# Mutating a minibinder against Wohlfahrtiimonas glucokinase

The target was glucokinase from Wohlfahrtiimonas.

Target sequence: MTKIRALIADIGATHARVAWVDEAYDYHDVAIHRSADFNAPDEVIDAYCQTLGIERPQLIVLAIAAPVELDDVHFVNNHWQFKLSDVKARLAPSTVHFYNDVEMLGAALPHLPESSLVKVGGGELSPYAPKLAMSLGSGIGTSLVVHHHNWLTIPSEGGHSAMMMEDQEIVNFWQMLRCSGKDEIIVEDFIGGRRGIPQLIDYMTQLLNVKHKDSSPMALVSGLIDKKDAFAVQLFGRYCAMIGGVAKNYTLITGAKSVYLAGGIIPRFLEFFVQSDFRSAFEHSASVFPLLQKIPTFVVTDPYPALTGLVQTIAFMEDE

Starting minibinder: MPRIVSITERAGYIFIIVTKDGKQYEFVARTVEEVEEYPDEQGIDFDEESEMMVEELLIHAAQ

Backbone model:
Amino acid sequence: MTKIRALIADIGATHARVAWVDEAYDYHDVAIHRSADFNAPDEVIDAYCQTLGIERPQLIVLAIAAPVELDDVHFVNNHWQFKLSDVKARLAPSTVHFYNDVEMLGAALPHLPESSLVKVGGGELSPYAPKLAMSLGSGIGTSLVVHHHNWLTIPSEGGHSAMMMEDQEIVNFWQMLRCSGKDEIIVEDFIGGRRGIPQLIDYMTQLLNVKHKDSSPMALVSGLIDKKDAFAVQLFGRYCAMIGGVAKNYTLITGAKSVYLAGGIIPRFLEFFVQSDFRSAFEHSASVFPLLQKIPTFVVTDPYPALTGLVQTIAFMEDE
Amino acid sequence: MPRIVSITERAGYIFIIVTKDGKQYEFVARTVEEVEEYPDEQGIDFDEESEMMVEELLIHAAQ
């Protein structure tokens, strides 16, 4: 039996994914638990160990879908409220490290297999050039990944930046949000799953004067099949184009030479996304079109890329 | 009412542990179709969320 080097877990508001890491820095026995069945991450770790019939190893490394700079953690969409220090105490004598989930996505990028990537335009990947991670979920996460002797991940708050006003459609959408009373209007208000998609649905409903009553994102995604729902096609077409513009803006600012789009949203309509105006929006520039044309963009289809980032972080720790 | 205790991928197999009426059941499957078929024999019907979790694990394992 291979010795267990560590446990890793990707702790989200809805699901937690746990695995063990071997001496060769491979991970195994990936288990999914419903976060709703527990009150804190340490309970998930203990349930995993009990199910596998293993003792807790000395090292546990967790990616948290929340800020980890403060001891108090509140998940927006579940009942979890806990202190990181309490989780550490309950898992003693194991050593516990916490990282942000988007940081761990960034750490994973250089190590993702080609089978987990769908290229959506651009030139050849320059393997050691800077990489941009964009996580599209309920919010928008960003990190920049650079190589200098080692891979370094620079997490940021790109989703909280102001939306660029590249065309009249974005201006009109922005004006609707402003008129609804919002004081601060950010990128997440346009493309984030929690606020952006519902607000885009409202905007498009008014714009097209449609009485479409099923505004469930799942129902609208179903309308993309064979392009049967003209409202859904227009909605997600604009959504994909906005993603392209946002990714372009971040690329121009950061100097990234490749872009990786992760998170659960895009894979639900991947074929539509690949055929959409995402790529043309990304490349759109009077001055730097030739530069943007060469930059590959990828969709990350691995549902758990943070597990790879956690393993790489452990390997880096142990190399000191 | 049935409650999933764990869903684990090991070497291409999906292991599902479920509690129903104070009893624990273990199902082993290689495909989503097998997950849908085997639990019905015990009166266990997985919800959409559980089937999505199994599908995610299979997608991951195929990487």

The structures and outcomes below are all predictions, with no binding experiment behind them.

## Design 1: D to A at position 40

Binder D40, in the first helix, had no stable target contact before its mutation to A. The design ranked far lower than the starting sequence, which remained the baseline. No reliable binding pose emerged, so the aspartate may have supported the binder's own structure.

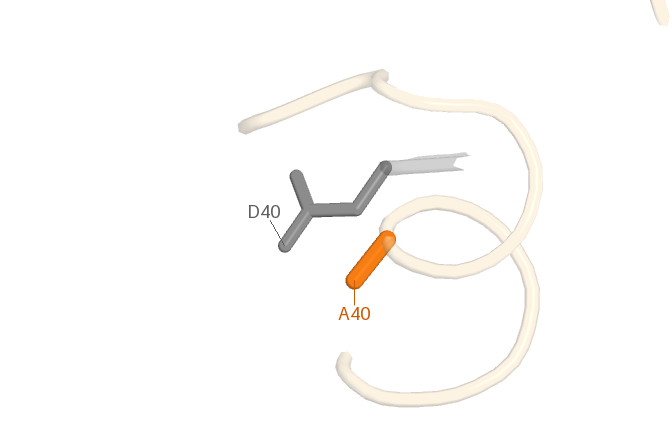
D to A at position 40, with the old side chain gray and the new one orange; target residues, blue in other close-ups, are too distant to appear. These views use one predicted model apiece and draw its polar contacts as dashes; the text goes by what most predictions agree on, which may be fewer bonds.

## Design 2: R to T at position 10, E to Q at position 48

In the binder's first strand, R10 formed a salt bridge with target D29, while E48 in its second helix had no lasting partner. Mutating them to T and Q brought a predicted loss. T10 hydrogen-bonded to D29, and Q48 grazed target M218. Losing the charge pair was a plausible cause, though neither mutation was tested alone.

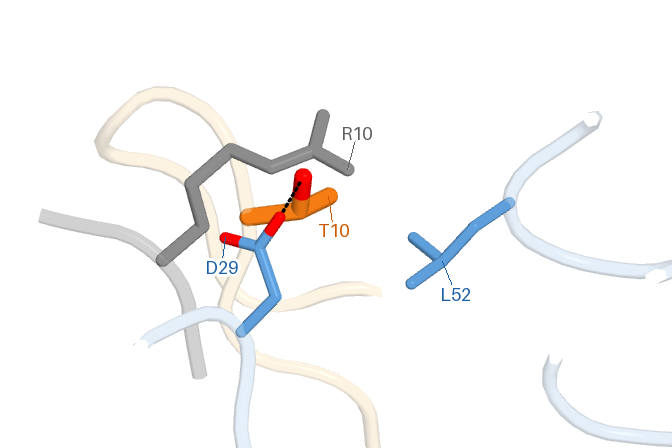
R to T at position 10, with target D29 and L52.

## Design 3: I to R at position 14

Binder I14, a second-strand residue without persistent target contacts, became R. This design ranked higher and became the baseline. R14 found no steady partner either, but the pose shifted, bringing binder S6 against target H33 and binder E9 into a hydrogen bond with target Y304. Other contacts disappeared, and the benefit was presumably indirect.

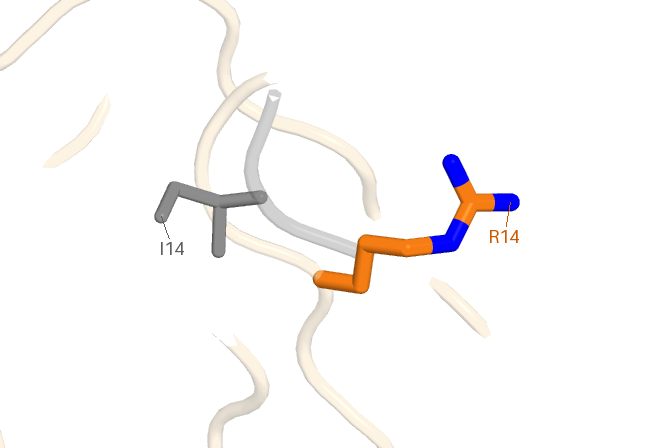
I to R at position 14, with no target residue near enough to draw.

## Design 4: R to I at position 3

Binder loop residue R3 formed a salt bridge with target D37 while lying against the like-charged target R34. Its mutation to I was predicted to be strongly deleterious. I3 touched R34 and made a backbone hydrogen bond to D37, but the binder moved, and its I7 lost backbone pairing with target I32. The salt bridge may have helped keep the strands aligned.

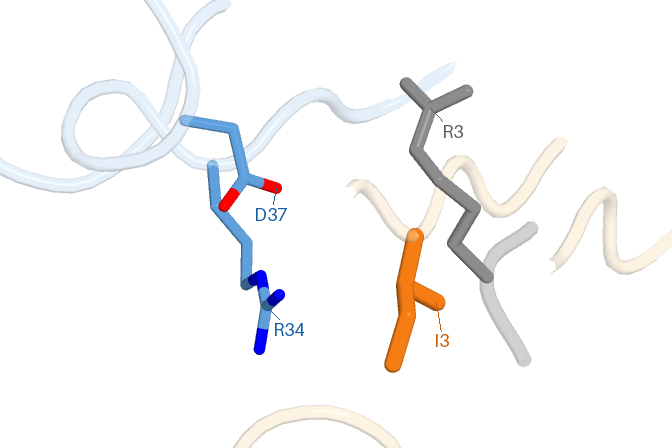
R to I at position 3, with target R34 and D37.

## Design 5: E to L at position 55, H to I at position 60

In the binder's second helix, E55 touched target M218 and formed a salt bridge with target R268, while H60 rested on target P303. Replacing them with L and I gave a predicted gain, and both mutations were carried forward.

L55 had no stable target contact, whereas I60 lay against both P303 and target Y304. Binder V5 also gained backbone pairing with target R34 and contacts with target D37 and F38. Isoleucine probably suited the proline and tyrosine rings, but either mutation could have produced the gain.

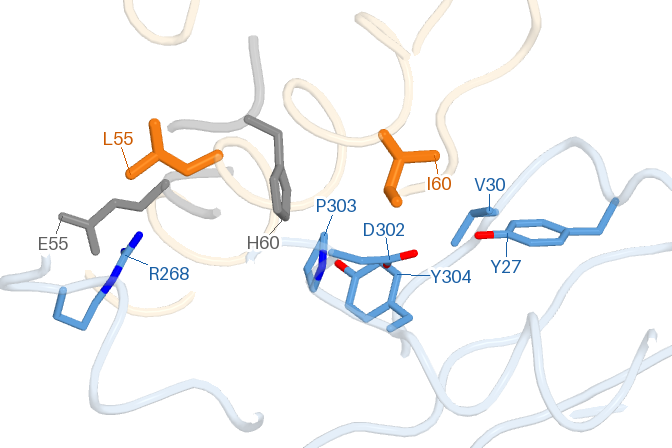
H to I at position 60 and E to L at position 55, with target residues including R268, P303 and Y304.

## Design 6: E to N at position 9

Binder E9, in the first strand, shared a backbone hydrogen bond with target V30. With N in its place, the design was far inferior by the score and could not be placed confidently on the target. Asparagine is a poor strand former and may have destabilized the pairing.

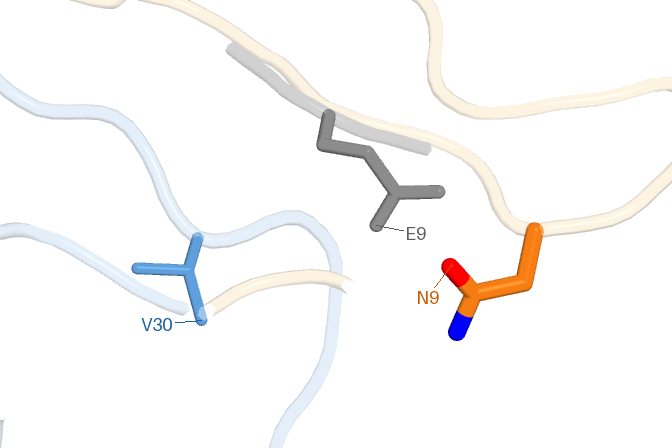
E to N at position 9, with target V30.

## Design 7: D to Q at position 47

From a binder loop, D47 made a salt bridge with target R34. Mutation to Q caused a large predicted loss. The model gave no dependable pose, suggesting that a neutral amide could not replace the negative charge beside this arginine.

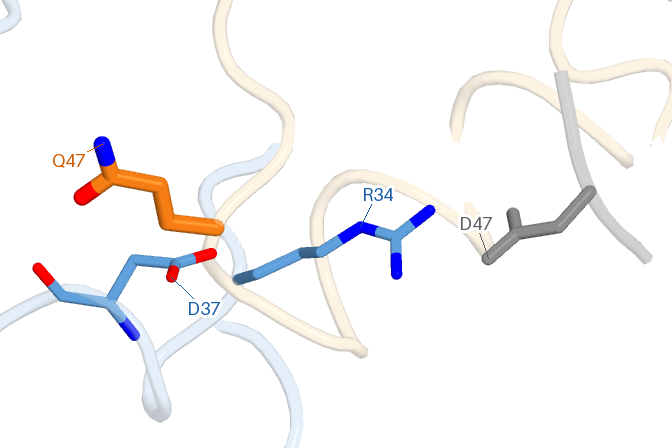
D to Q at position 47, with target R34 and D37.

## Design 8: V to L at position 18

Binder V18, in the second strand, sat against target T51. Changing it to L was expected to reduce affinity. L18 did not maintain that contact, and binder V5 lost its hold on target R34, D37 and F38. The smaller, beta-branched valine probably fitted this strand better.

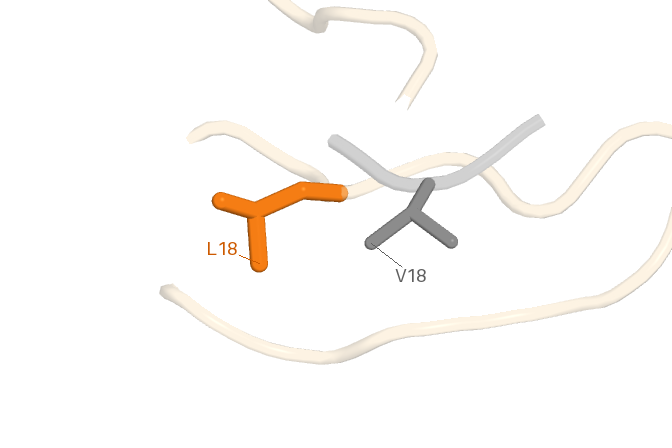
V to L at position 18, with no target residue within drawing range.

## Design 9: E to L at position 9

Binder E9, still paired through its backbone with target V30, was now mutated to L. The change was predicted to be beneficial and joined the baseline. L9 kept the same hydrogen bond, so the contacts did not explain the gain. Leucine may have favored the strand conformation more than glutamate or asparagine did.

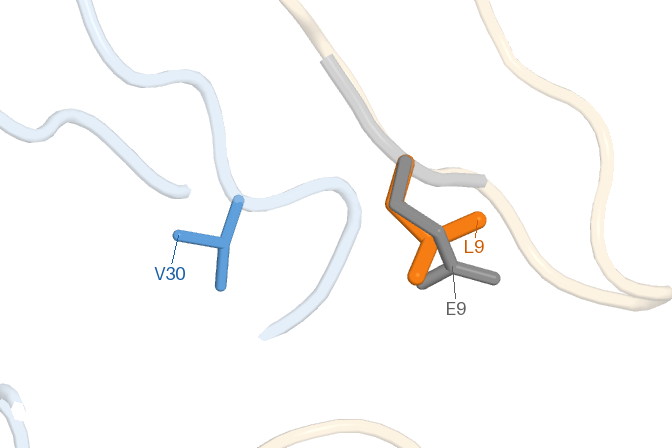
E to L at position 9, with target V30.

## Design 10: L to M at position 9, D to M at position 47

Binder L9 paired with the backbone of target V30, and binder D47 with the charge of target R34. When both became M, the design ranked far below the baseline.

In a shifted pose, M9 retained its backbone bond, M47 had no lasting partner, and binder E49 lost contact with target H15. Binder E51 formed a new salt bridge with R34. Given design 7, removing D47 was the likelier cause, although M9 may have contributed.

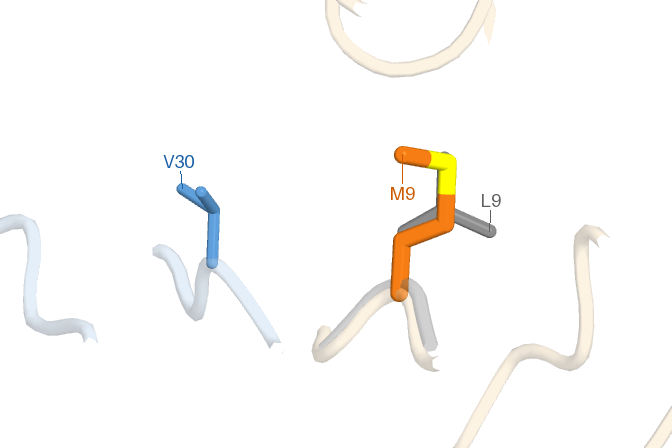
L to M at position 9, with target V30.

## Design 11: I to E at position 59

Binder I59, in the second helix, leaned on target P303. Mutation to E was predicted to be neutral and was not retained. E59 touched the same proline, suggesting that this contact did not require a hydrophobic residue.

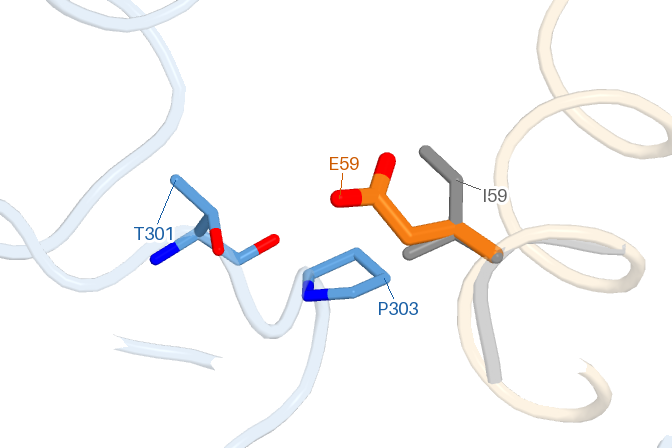
I to E at position 59, with target T301 and P303.

## Design 12: S to R at position 6

In the binder's first strand, S6 lay against target H33. Substituting R was expected to reduce affinity sharply. R6 made no steady contact, binder V5 parted from target F38, and binder Q24 lost its hydrogen bond to target T51. Arginine was perhaps too bulky here, or its charge unsuitable.

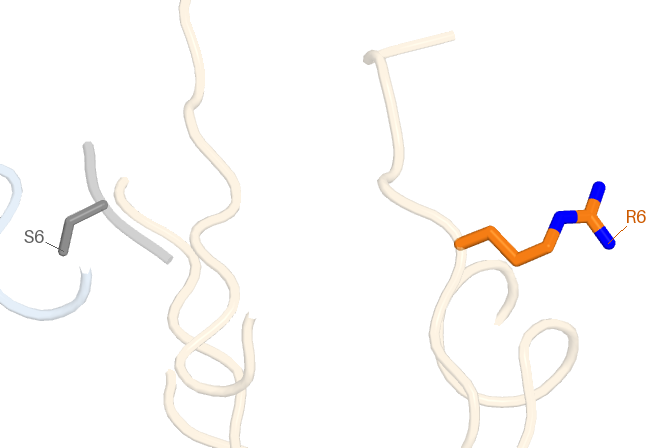
S to R at position 6, with no target residue close enough to show.

## Design 13: I to V at position 7, Q to S at position 24

Binder I7, in the first strand, paired with the backbone of target I32. Binder Q24, in the third, touched target T51 and hydrogen-bonded to its backbone. With V and S at these positions, the design ranked about level with the baseline, and neither mutation was kept. V7 preserved the pairing, while S24 lost the T51 contact. That contact seemed dispensable, unless the two mutations offset each other.

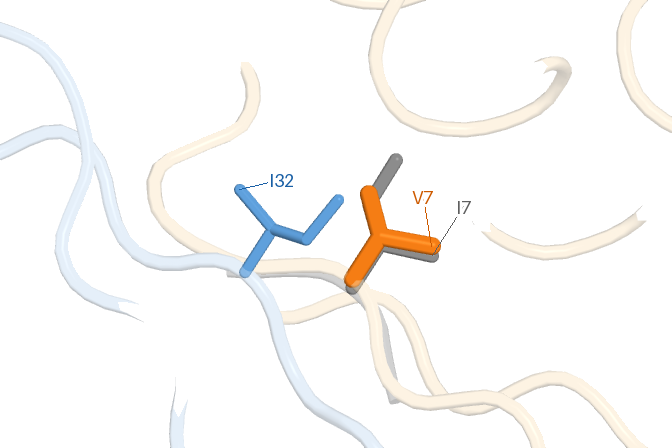
I to V at position 7, with target I32.

## Design 14: I to N at position 7

Binder I7, the backbone partner of target I32, was mutated to N. A large predicted loss followed, and the binding pose became uncertain. Since valine had been tolerated, this position probably needed a hydrophobic, strand-favoring side chain.

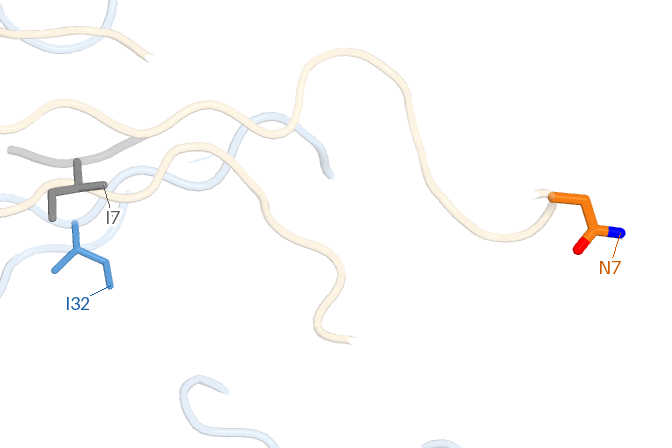
I to N at position 7, with target I32.

## The final design and what the target favored

Design 9 was the best overall and ranked far higher than the start. It carried E to L at position 9, I to R at position 14, E to L at position 55 and H to I at position 60.

Final sequence: MPRIVSITLRAGYRFIIVTKDGKQYEFVARTVEEVEEYPDEQGIDFDEESEMMVLELLIIAAQ

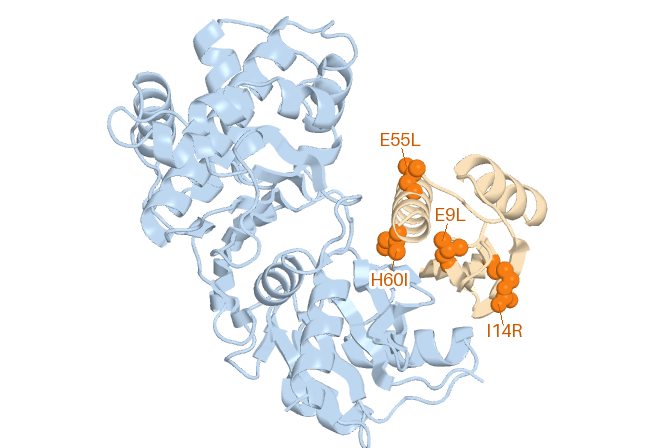
The final complex, with the target pale blue, the binder pale orange and the side chains that differ from the start as orange spheres.

The predictions favored a binder strand whose V5, I7 and L9 paired through the backbone with target R34, I32 and V30. Hydrophobic strand formers suited positions 7 and 9, and small S6 suited target H33. Nearby, binder V18 fitted against target T51, while binder R3, R10 and D47 supplied opposite charges to target D37, D29 and R34.

The binder's second helix added nonpolar contacts, with M53 and L57 on target I32 and I60 on target P303 and Y304. I60 was favored in combination with L55, position 59 accepted either I or E, and R14 helped without a stable target contact.

The predictions argued against asparagine at binder positions 7 and 9, arginine at 6, leucine at 18, and removing the charges at 3, 47 and possibly 10. They also favored keeping binder D40, which showed that a residue without target contacts was not necessarily free to change.